# Reading the interface of a minibinder for a LysR family protein

The target, a regulatory helix-turn-helix LysR family protein from Stella: MPSDEDAIRQQLRQRNLEAFRIVCETGSVTRAAERLKLSQPAVSQLIARIERSFGLRLFDRGLGRRLEATPAARALYLDVCRTLDAMARLEAAAVSLAKTRPAVKAGYGSDLSFYGD

The starting minibinder, 64 residues long: MTEEEAERFAERLAKMTREQALEYAREQGVSLEDYRRVMAHVKYFDPEDADEALREYRRVLEAA

Here is the predicted structure of the unmutated complex.
Amino acid sequence: MPSDEDAIRQQLRQRNLEAFRIVCETGSVTRAAERLKLSQPAVSQLIARIERSFGLRLFDRGLGRRLEATPAARALYLDVCRTLDAMARLEAAAVSLAKTRPAVKAGYGSDLSFYGD
Amino acid sequence: MTEEEAERFAERLAKMTREQALEYAREQGVSLEDYRRVMAHVKYFDPEDADEALREYRRVLEAA
Repeated sequence: MPSDEDAIRQQLRQRNLEAFRIVCETGSVTRAAERLKLSQPAVSQLIARIERSFGLRLFDRGLGRRLEATPAARALYLDVCRTLDAMARLEAAAVSLAKTRPAVKAGYGSDLSFYGD
Repeated sequence: MTEEEAERFAERLAKMTREQALEYAREQGVSLEDYRRVMAHVKYFDPEDADEALREYRRVLEAA
């Protein structure tokens, strides 16, 4: 059987984390769907998958009309923001390198063709 | 639309972008009332969000 750590790792995808962050910030699946350009059911499914894999409940209706982040969600929020920021920095670095790729390719021609994933 | 149909429709929409979902619902002839029923199967969908989502779909229906 896969470990709990393996199940958690499988859900650490950018889109899943983005949905989590926006719902934490807005209390709204609809606003998250708008920002991510996804349907509301798609955002709900992303959140449900995270909850199932982590074994955590992340949001409640509470007493108000907006969703409220549970203590578990609040505890994860800062780490999620840091992770998304790191992903954005990695993307920016890769884009910058792609614009100058002839210099990189010229230095390591044979090796780079196999590691472009 | 039955509850089973609404649930399956929500599952279909879960695989779509926002634009695709709105256009698909319009193409399938989903009424505003049935769209509300579909959205009730979306986990964590609250009444305030429902008003915004239905207003959006109404706008799509009226533009057609």

The site spans the target's helices and loops from S28 to E51, plus its loop from G64 to L67. All structures and outcomes here come from computed predictions, not from measurements. Each candidate makes swaps in the working design, the best binder so far, and residues belong to the binder unless marked as the target's.

## Candidate 1

Q: Do A to V at position 14 and K to T at position 43 sacrifice predicted binding strength?

A: Yes, a great deal. A14 rests against target P41 and Q45, and K43 forms a salt bridge with target E51. The variant has no reliable pose to show which swap matters.

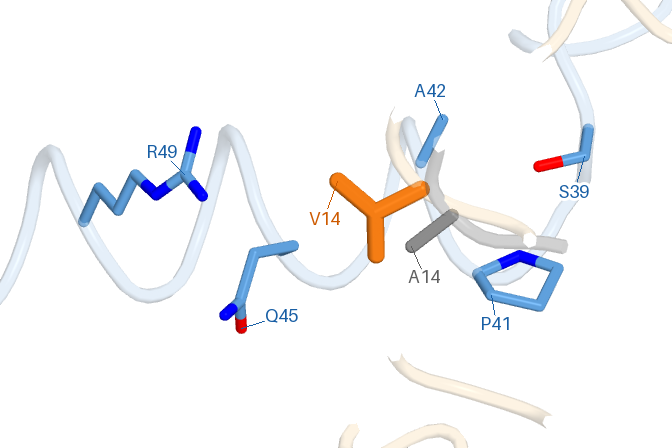
A to V at position 14 (old side chain gray, new orange) beside target P41 and Q45 (blue). Here and below, any dashes link polar atoms that lie close in one sampled model; the description keeps to bonds found in a majority of the models.

## Candidate 2

Q: Are L to M at position 13 and R to L at position 18 likely to hurt the interaction?

A: No, they should help, and both enter the working design. M13 keeps leucine's contacts with target S39 and P41. L18, in helix 2, holds target K37 and L38 and adds E34, perhaps because leucine suits their hydrocarbon portions.

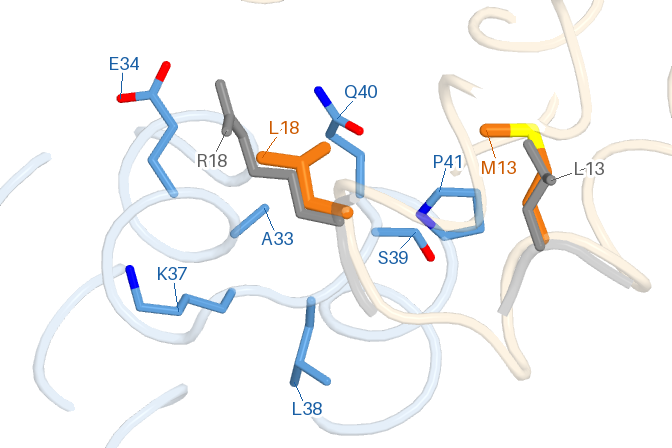
R to L at position 18 and L to M at position 13, with target E34, K37, L38 and P41.

## Candidate 3

Q: Would F to T at position 45, P to Y at position 47 and E to D at position 48 hurt how this binder sticks?

A: No, they are predicted to help, and all carry forward. Position 45 shifts its packing from target Q40 to V29, while Y44 gains target S44 and A48, suggesting a better-seated loop. Y47 makes no lasting contact, and D48 gives up a salt bridge to target R66.

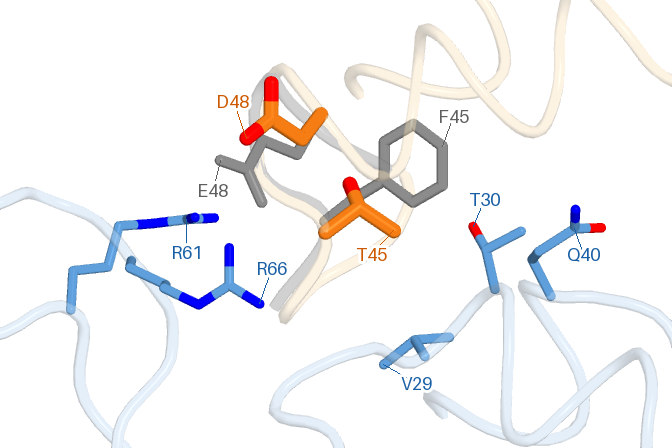
F to T at position 45 and E to D at position 48, with target V29, Q40 and R66.

## Candidate 4

Q: Do M to T at position 13, L to E at position 22 and L to M at position 54 cost predicted strength?

A: Yes, heavily, and no dependable pose emerges. Only M13 has steady target contacts beforehand, so the other swaps might act through the binder's fold.

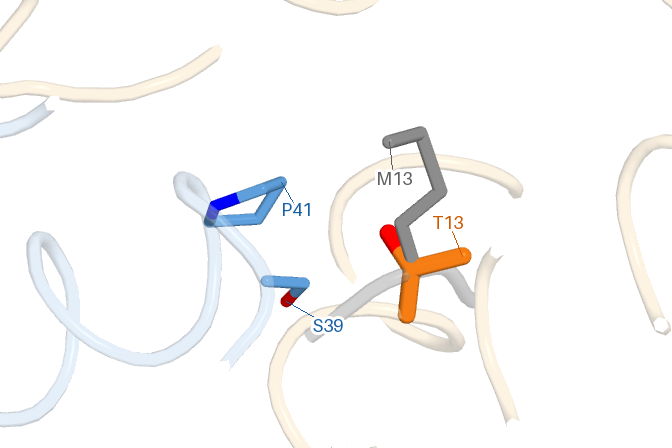
M to T at position 13, near target S39 and P41.

## Candidate 5

Q: Are A to V at position 14 and Y to N at position 44 likely to harm the interaction?

A: Yes, it is predicted to weaken. V14 keeps alanine's contacts. Y44 lies against target S44, I47, A48, E51, F59 and L67 and hydrogen-bonds to that glutamate, whereas N44 reaches only target L67. The missing ring is the likelier cause.

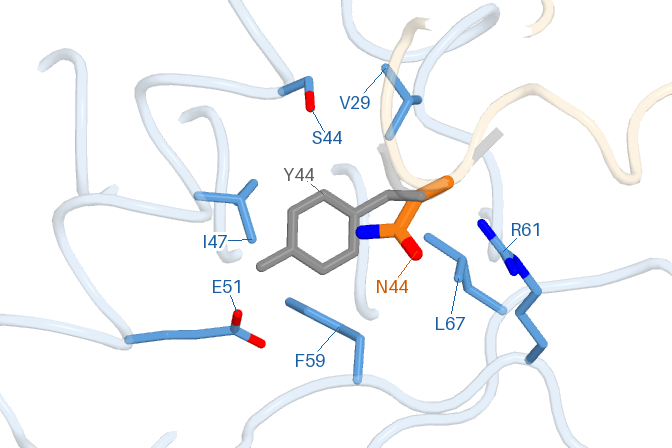
Y to N at position 44, among target I47, E51, F59 and L67.

## Candidate 6

Q: Would M to F at position 16 and T to V at position 17 loosen the binder's hold?

A: Yes, a large loss is predicted, with no trustworthy pose. M16 makes a backbone hydrogen bond with target S39, while T17 only grazes the target. The new side chains may distort this loop.

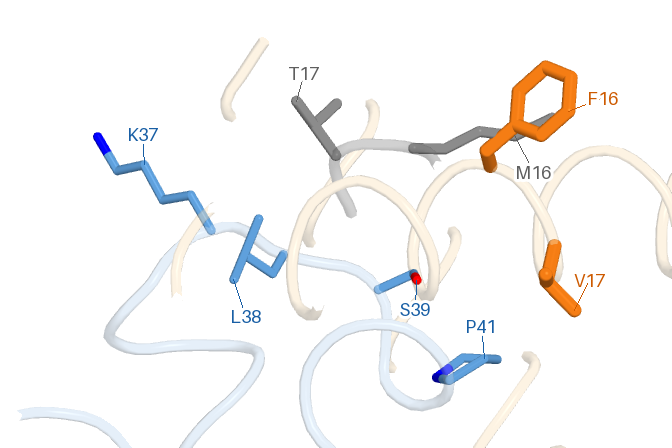
M to F at position 16 and T to V at position 17, overlaid on the earlier pose near target K37 and S39.

## Candidate 7

Q: Do L to R at position 18 and D to E at position 46 sacrifice modelled strength?

A: Yes, severely, even though E46 gains a salt bridge to target R61. R18 loses target E34, and Y44 loses target S44 and A48. Added charge pairing apparently cannot make up for lost packing.

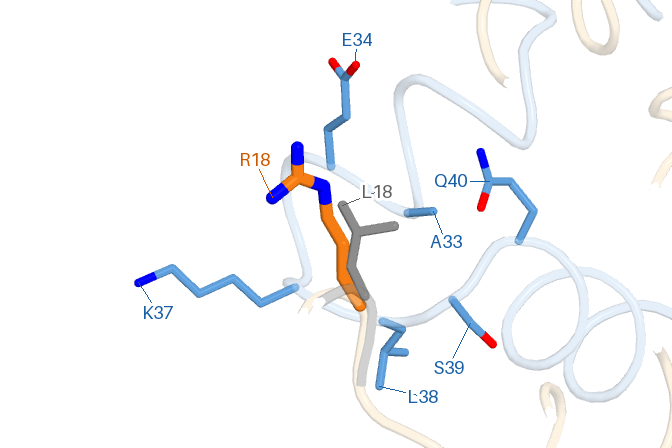
L to R at position 18, beside target E34, K37 and L38.

## Candidate 8

Q: Are M to Y at position 13, D to E at position 49 and E to N at position 52 likely to hurt the interaction?

A: Yes, badly, and the prediction yields no convincing pose. In helix 4, D49 hydrogen-bonds to target S28, V29 and T30, and E52 pairs with target R31. Disrupting these could explain the loss, as could bulk at position 13.

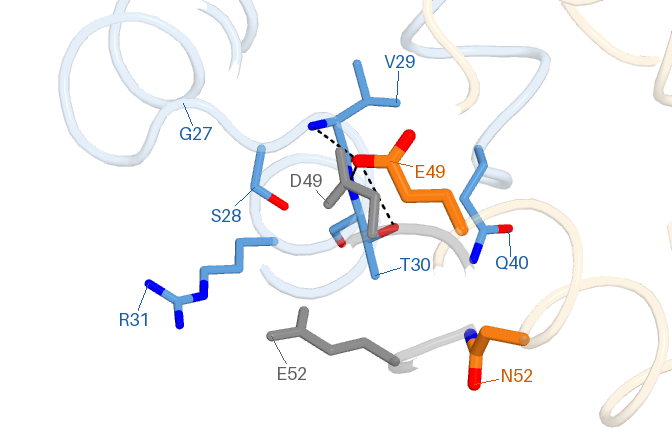
D to E at position 49 and E to N at position 52, with target S28, T30 and R31.

## Candidate 9

Q: Would A to M at position 14 and V to Y at position 42 hurt how the binder sticks?

A: Yes, predicted binding falls sharply. Both original residues touch target P41, where larger ones may not fit, though the variant's placement is too uncertain to tell.

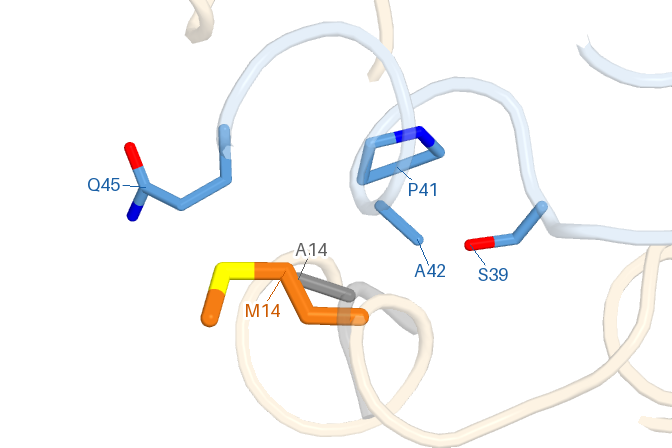
A to M at position 14, near target P41 and Q45.

## Candidate 10

Q: Do Y to F at position 44 and D to N at position 49 sacrifice computed strength?

A: Yes, greatly. F44 lacks the hydroxyl that bonds to target E51, and N49 loses the whole network with target S28, V29 and T30. A charged carboxylate probably suits those hydroxyl and backbone donors better than an amide, but neither swap is tested alone.

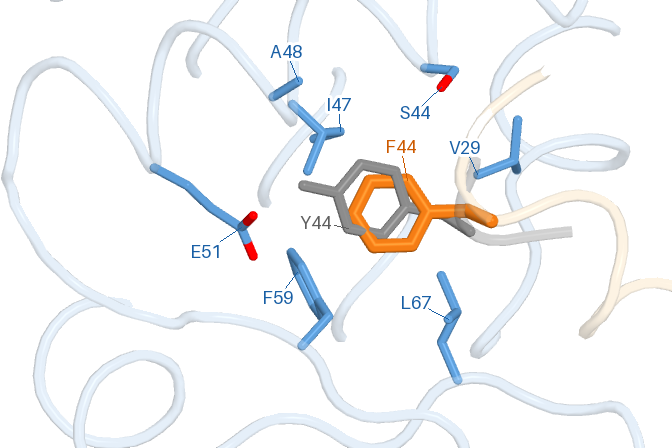
Y to F at position 44, among target I47, E51 and L67.

## Candidate 11

Q: Are M to L at position 16, D to Q at position 49 and E to N at position 52 likely to impair the interaction?

A: Yes, a steep loss is expected, without a credible pose. The D49 network and E52's salt bridge are again at stake, along with M16's backbone bond to target S39.

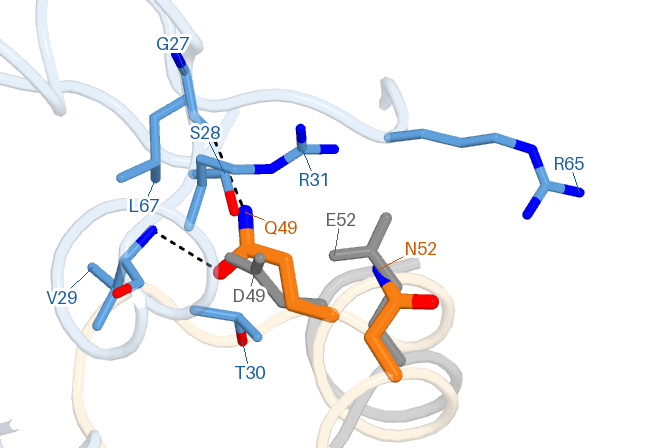
D to Q at position 49 and E to N at position 52, near target S28, T30 and R31.

## Candidate 12

Q: Would V to I at position 42 and A to S at position 53 weaken the binder's grip?

A: Yes, the predicted loss is large. I42 still meets target Q40 and P41, and position 53 stays peripheral. Despite new salt bridges elsewhere, Y44 and T45 lose packing, hinting at a displaced loop.

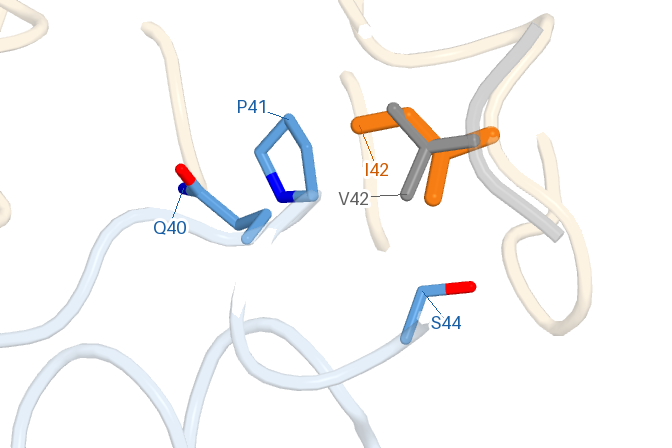
V to I at position 42, beside target Q40, P41 and S44.

## Candidate 13

Q: Do A to G at position 10 and K to V at position 43 cost predicted strength?

A: Yes, a lot, and the contacts hardly explain it. V43 keeps the backbone bond to target S44, though T45 loses target V29. Glycine might destabilize helix 1.

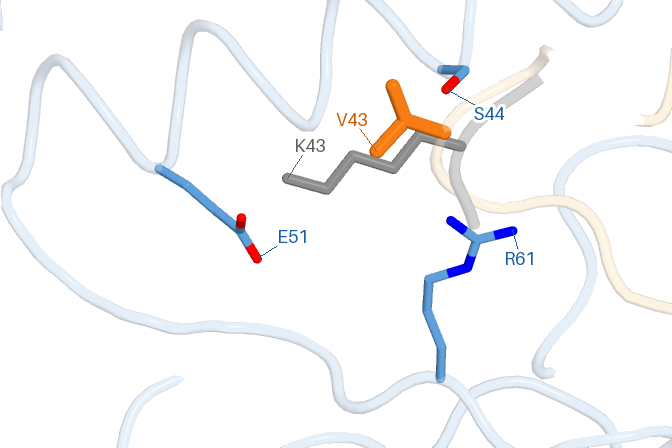
K to V at position 43, with target S44, E51 and R61.

## Candidate 14

Q: Are T to L at position 45 and D to E at position 48 likely to hurt the interaction?

A: No, they should help, and both join the working design. L45 gives up a backbone bond to target R61 but packs against both target V29 and Q40. E48 forms a salt bridge with target R65. Longer reach plausibly serves both positions.

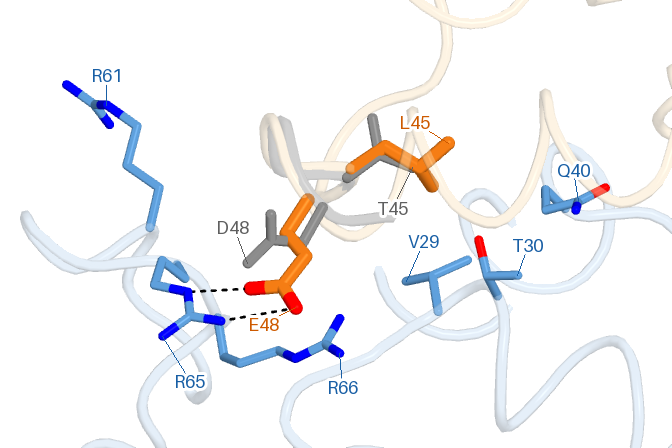
T to L at position 45 and D to E at position 48, with target V29, Q40 and R65.

## Candidate 15

Q: Would M to D at position 13 and K to D at position 43 hurt how the binder sticks?

A: Yes, it is predicted to fare far worse, with no settled pose. M13 and K43 bond through their backbones to target S39 and S44, respectively. Aspartate's charge, close to the backbone, may disturb either site.

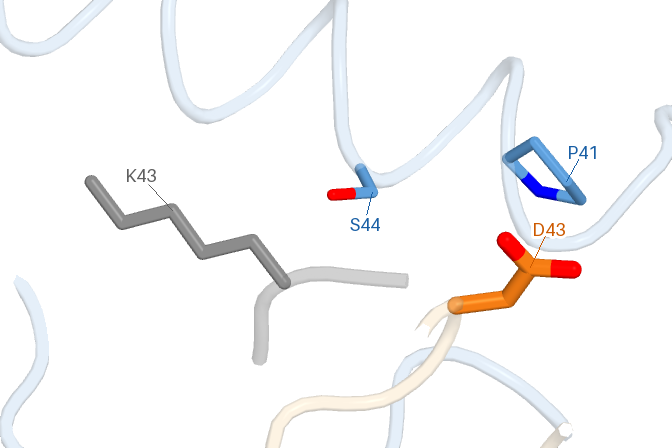
K to D at position 43, overlaid on the earlier pose beside target P41 and S44.

## Candidate 16

Q: Do M to D at position 13 and A to L at position 14 sacrifice modelled strength?

A: Yes, drastically, leaving the pose uncertain. M13 and A14 both lean on target P41, whose nonpolar ring may tolerate nearby charge or extra bulk poorly.

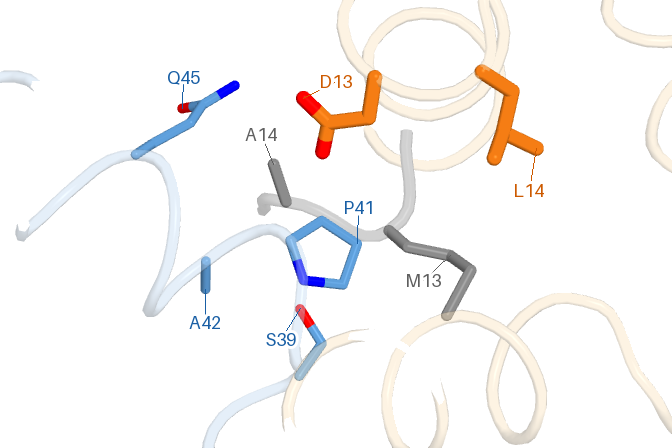
A to L at position 14 and M to D at position 13, overlaid on the earlier pose near target P41 and Q45.

## Candidate 17

Q: Are M to Q at position 13, K to E at position 43 and E to Q at position 48 likely to harm the interaction?

A: No, it is predicted to stay about the same, so the working design stands. Q13 and E43 preserve the earlier contacts, including backbone bonds that need no particular side chain. Q48 trades the salt bridge with target R65 for a hydrogen bond to target R66.

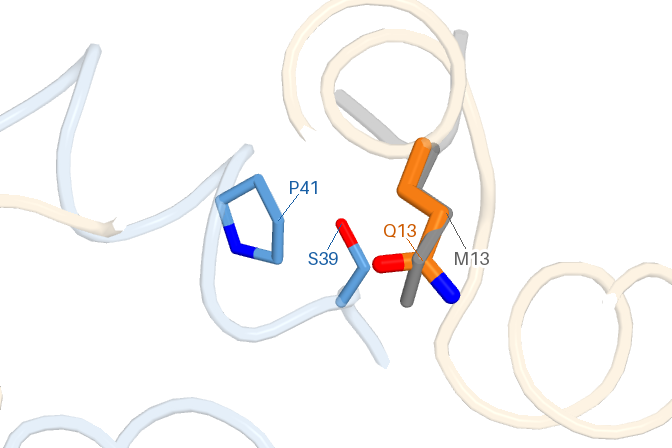
M to Q at position 13, beside target S39 and P41.

## Candidate 18

Q: Would L to F at position 18, E to F at position 48 and E to Y at position 52 loosen the binder's hold?

A: Yes, a major loss is predicted, with no reliable placement. Aromatic rings cannot reproduce the salt bridges to target R65 and R31, and F18 may crowd target K37 and L38.

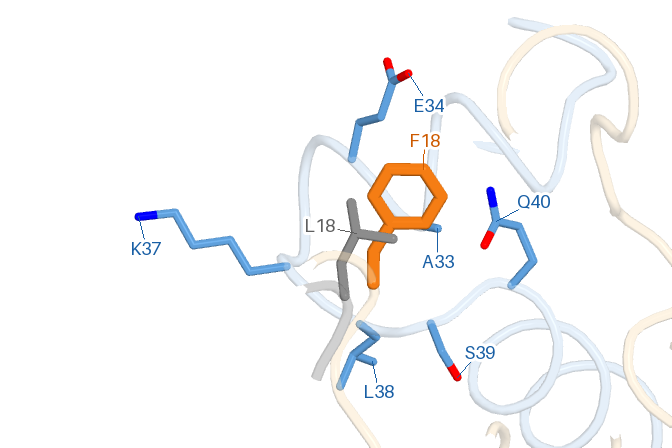
L to F at position 18, overlaid on the earlier pose near target E34, K37 and L38.

## Candidate 19

Q: Do L to R at position 18 and L to M at position 45 sacrifice predicted strength?

A: No, it is roughly preserved, though neither swap is kept. R18 still touches target E34, K37 and L38, and M45 covers target V29 and Q40 as leucine does. This makes E46 the likelier culprit in candidate 7.

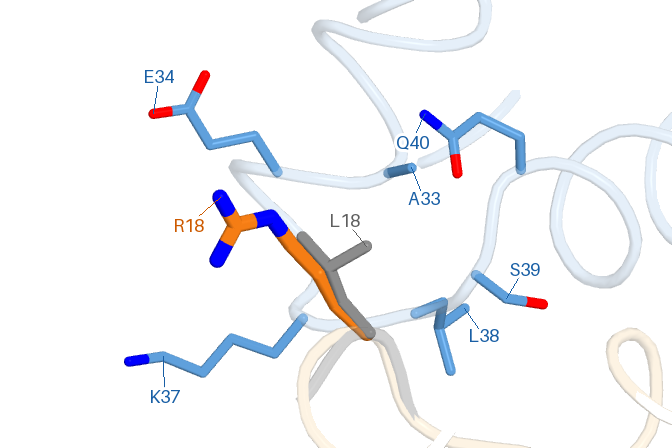
L to R at position 18, with target E34, K37 and L38.

## The final design and what the target wants

Candidate 14 is the best overall, with a confident modelled interface and a far better predicted result than the start. Its net changes are M13, L18, L45 and Y47, since position 48 returns to glutamate.

Final sequence: MTEEEAERFAERMAKMTLEQALEYAREQGVSLEDYRRVMAHVKYLDYEDADEALREYRRVLEAA

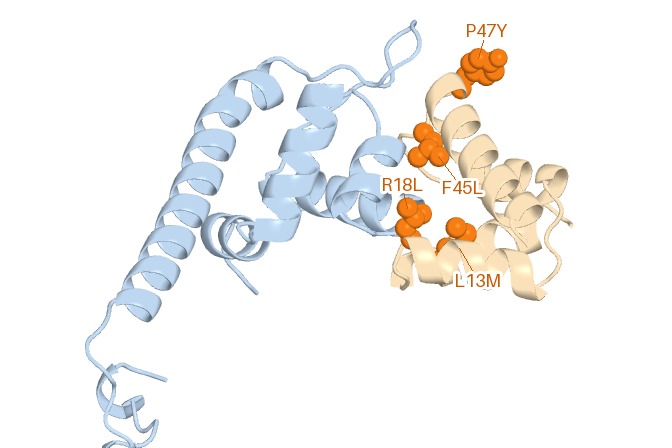
The final complex, with the target pale blue, the binder pale orange and side chains that differ from the start as orange spheres.

Because swaps always come in groups, preferences at single positions are inferences. The predictions favor tyrosine at position 44, its ring against target I47 and L67 and its hydroxyl bonded to target E51, and aspartate at position 49 for target S28, V29 and T30. They favor compact A14 and V42 around target P41, leucine or methionine at position 45, and glutamate at position 52 facing target R31.

Backbone bonds from positions 13, 16, 18 and 43 also carry the modelled interface, with some latitude: methionine or glutamine at 13, leucine or arginine at 18, and lysine or glutamate at 43. The predictions disfavor combinations that add bulk or aspartate beside target P41, replace M16, Y44 or D49, or gain salt bridges while losing packing around Y44.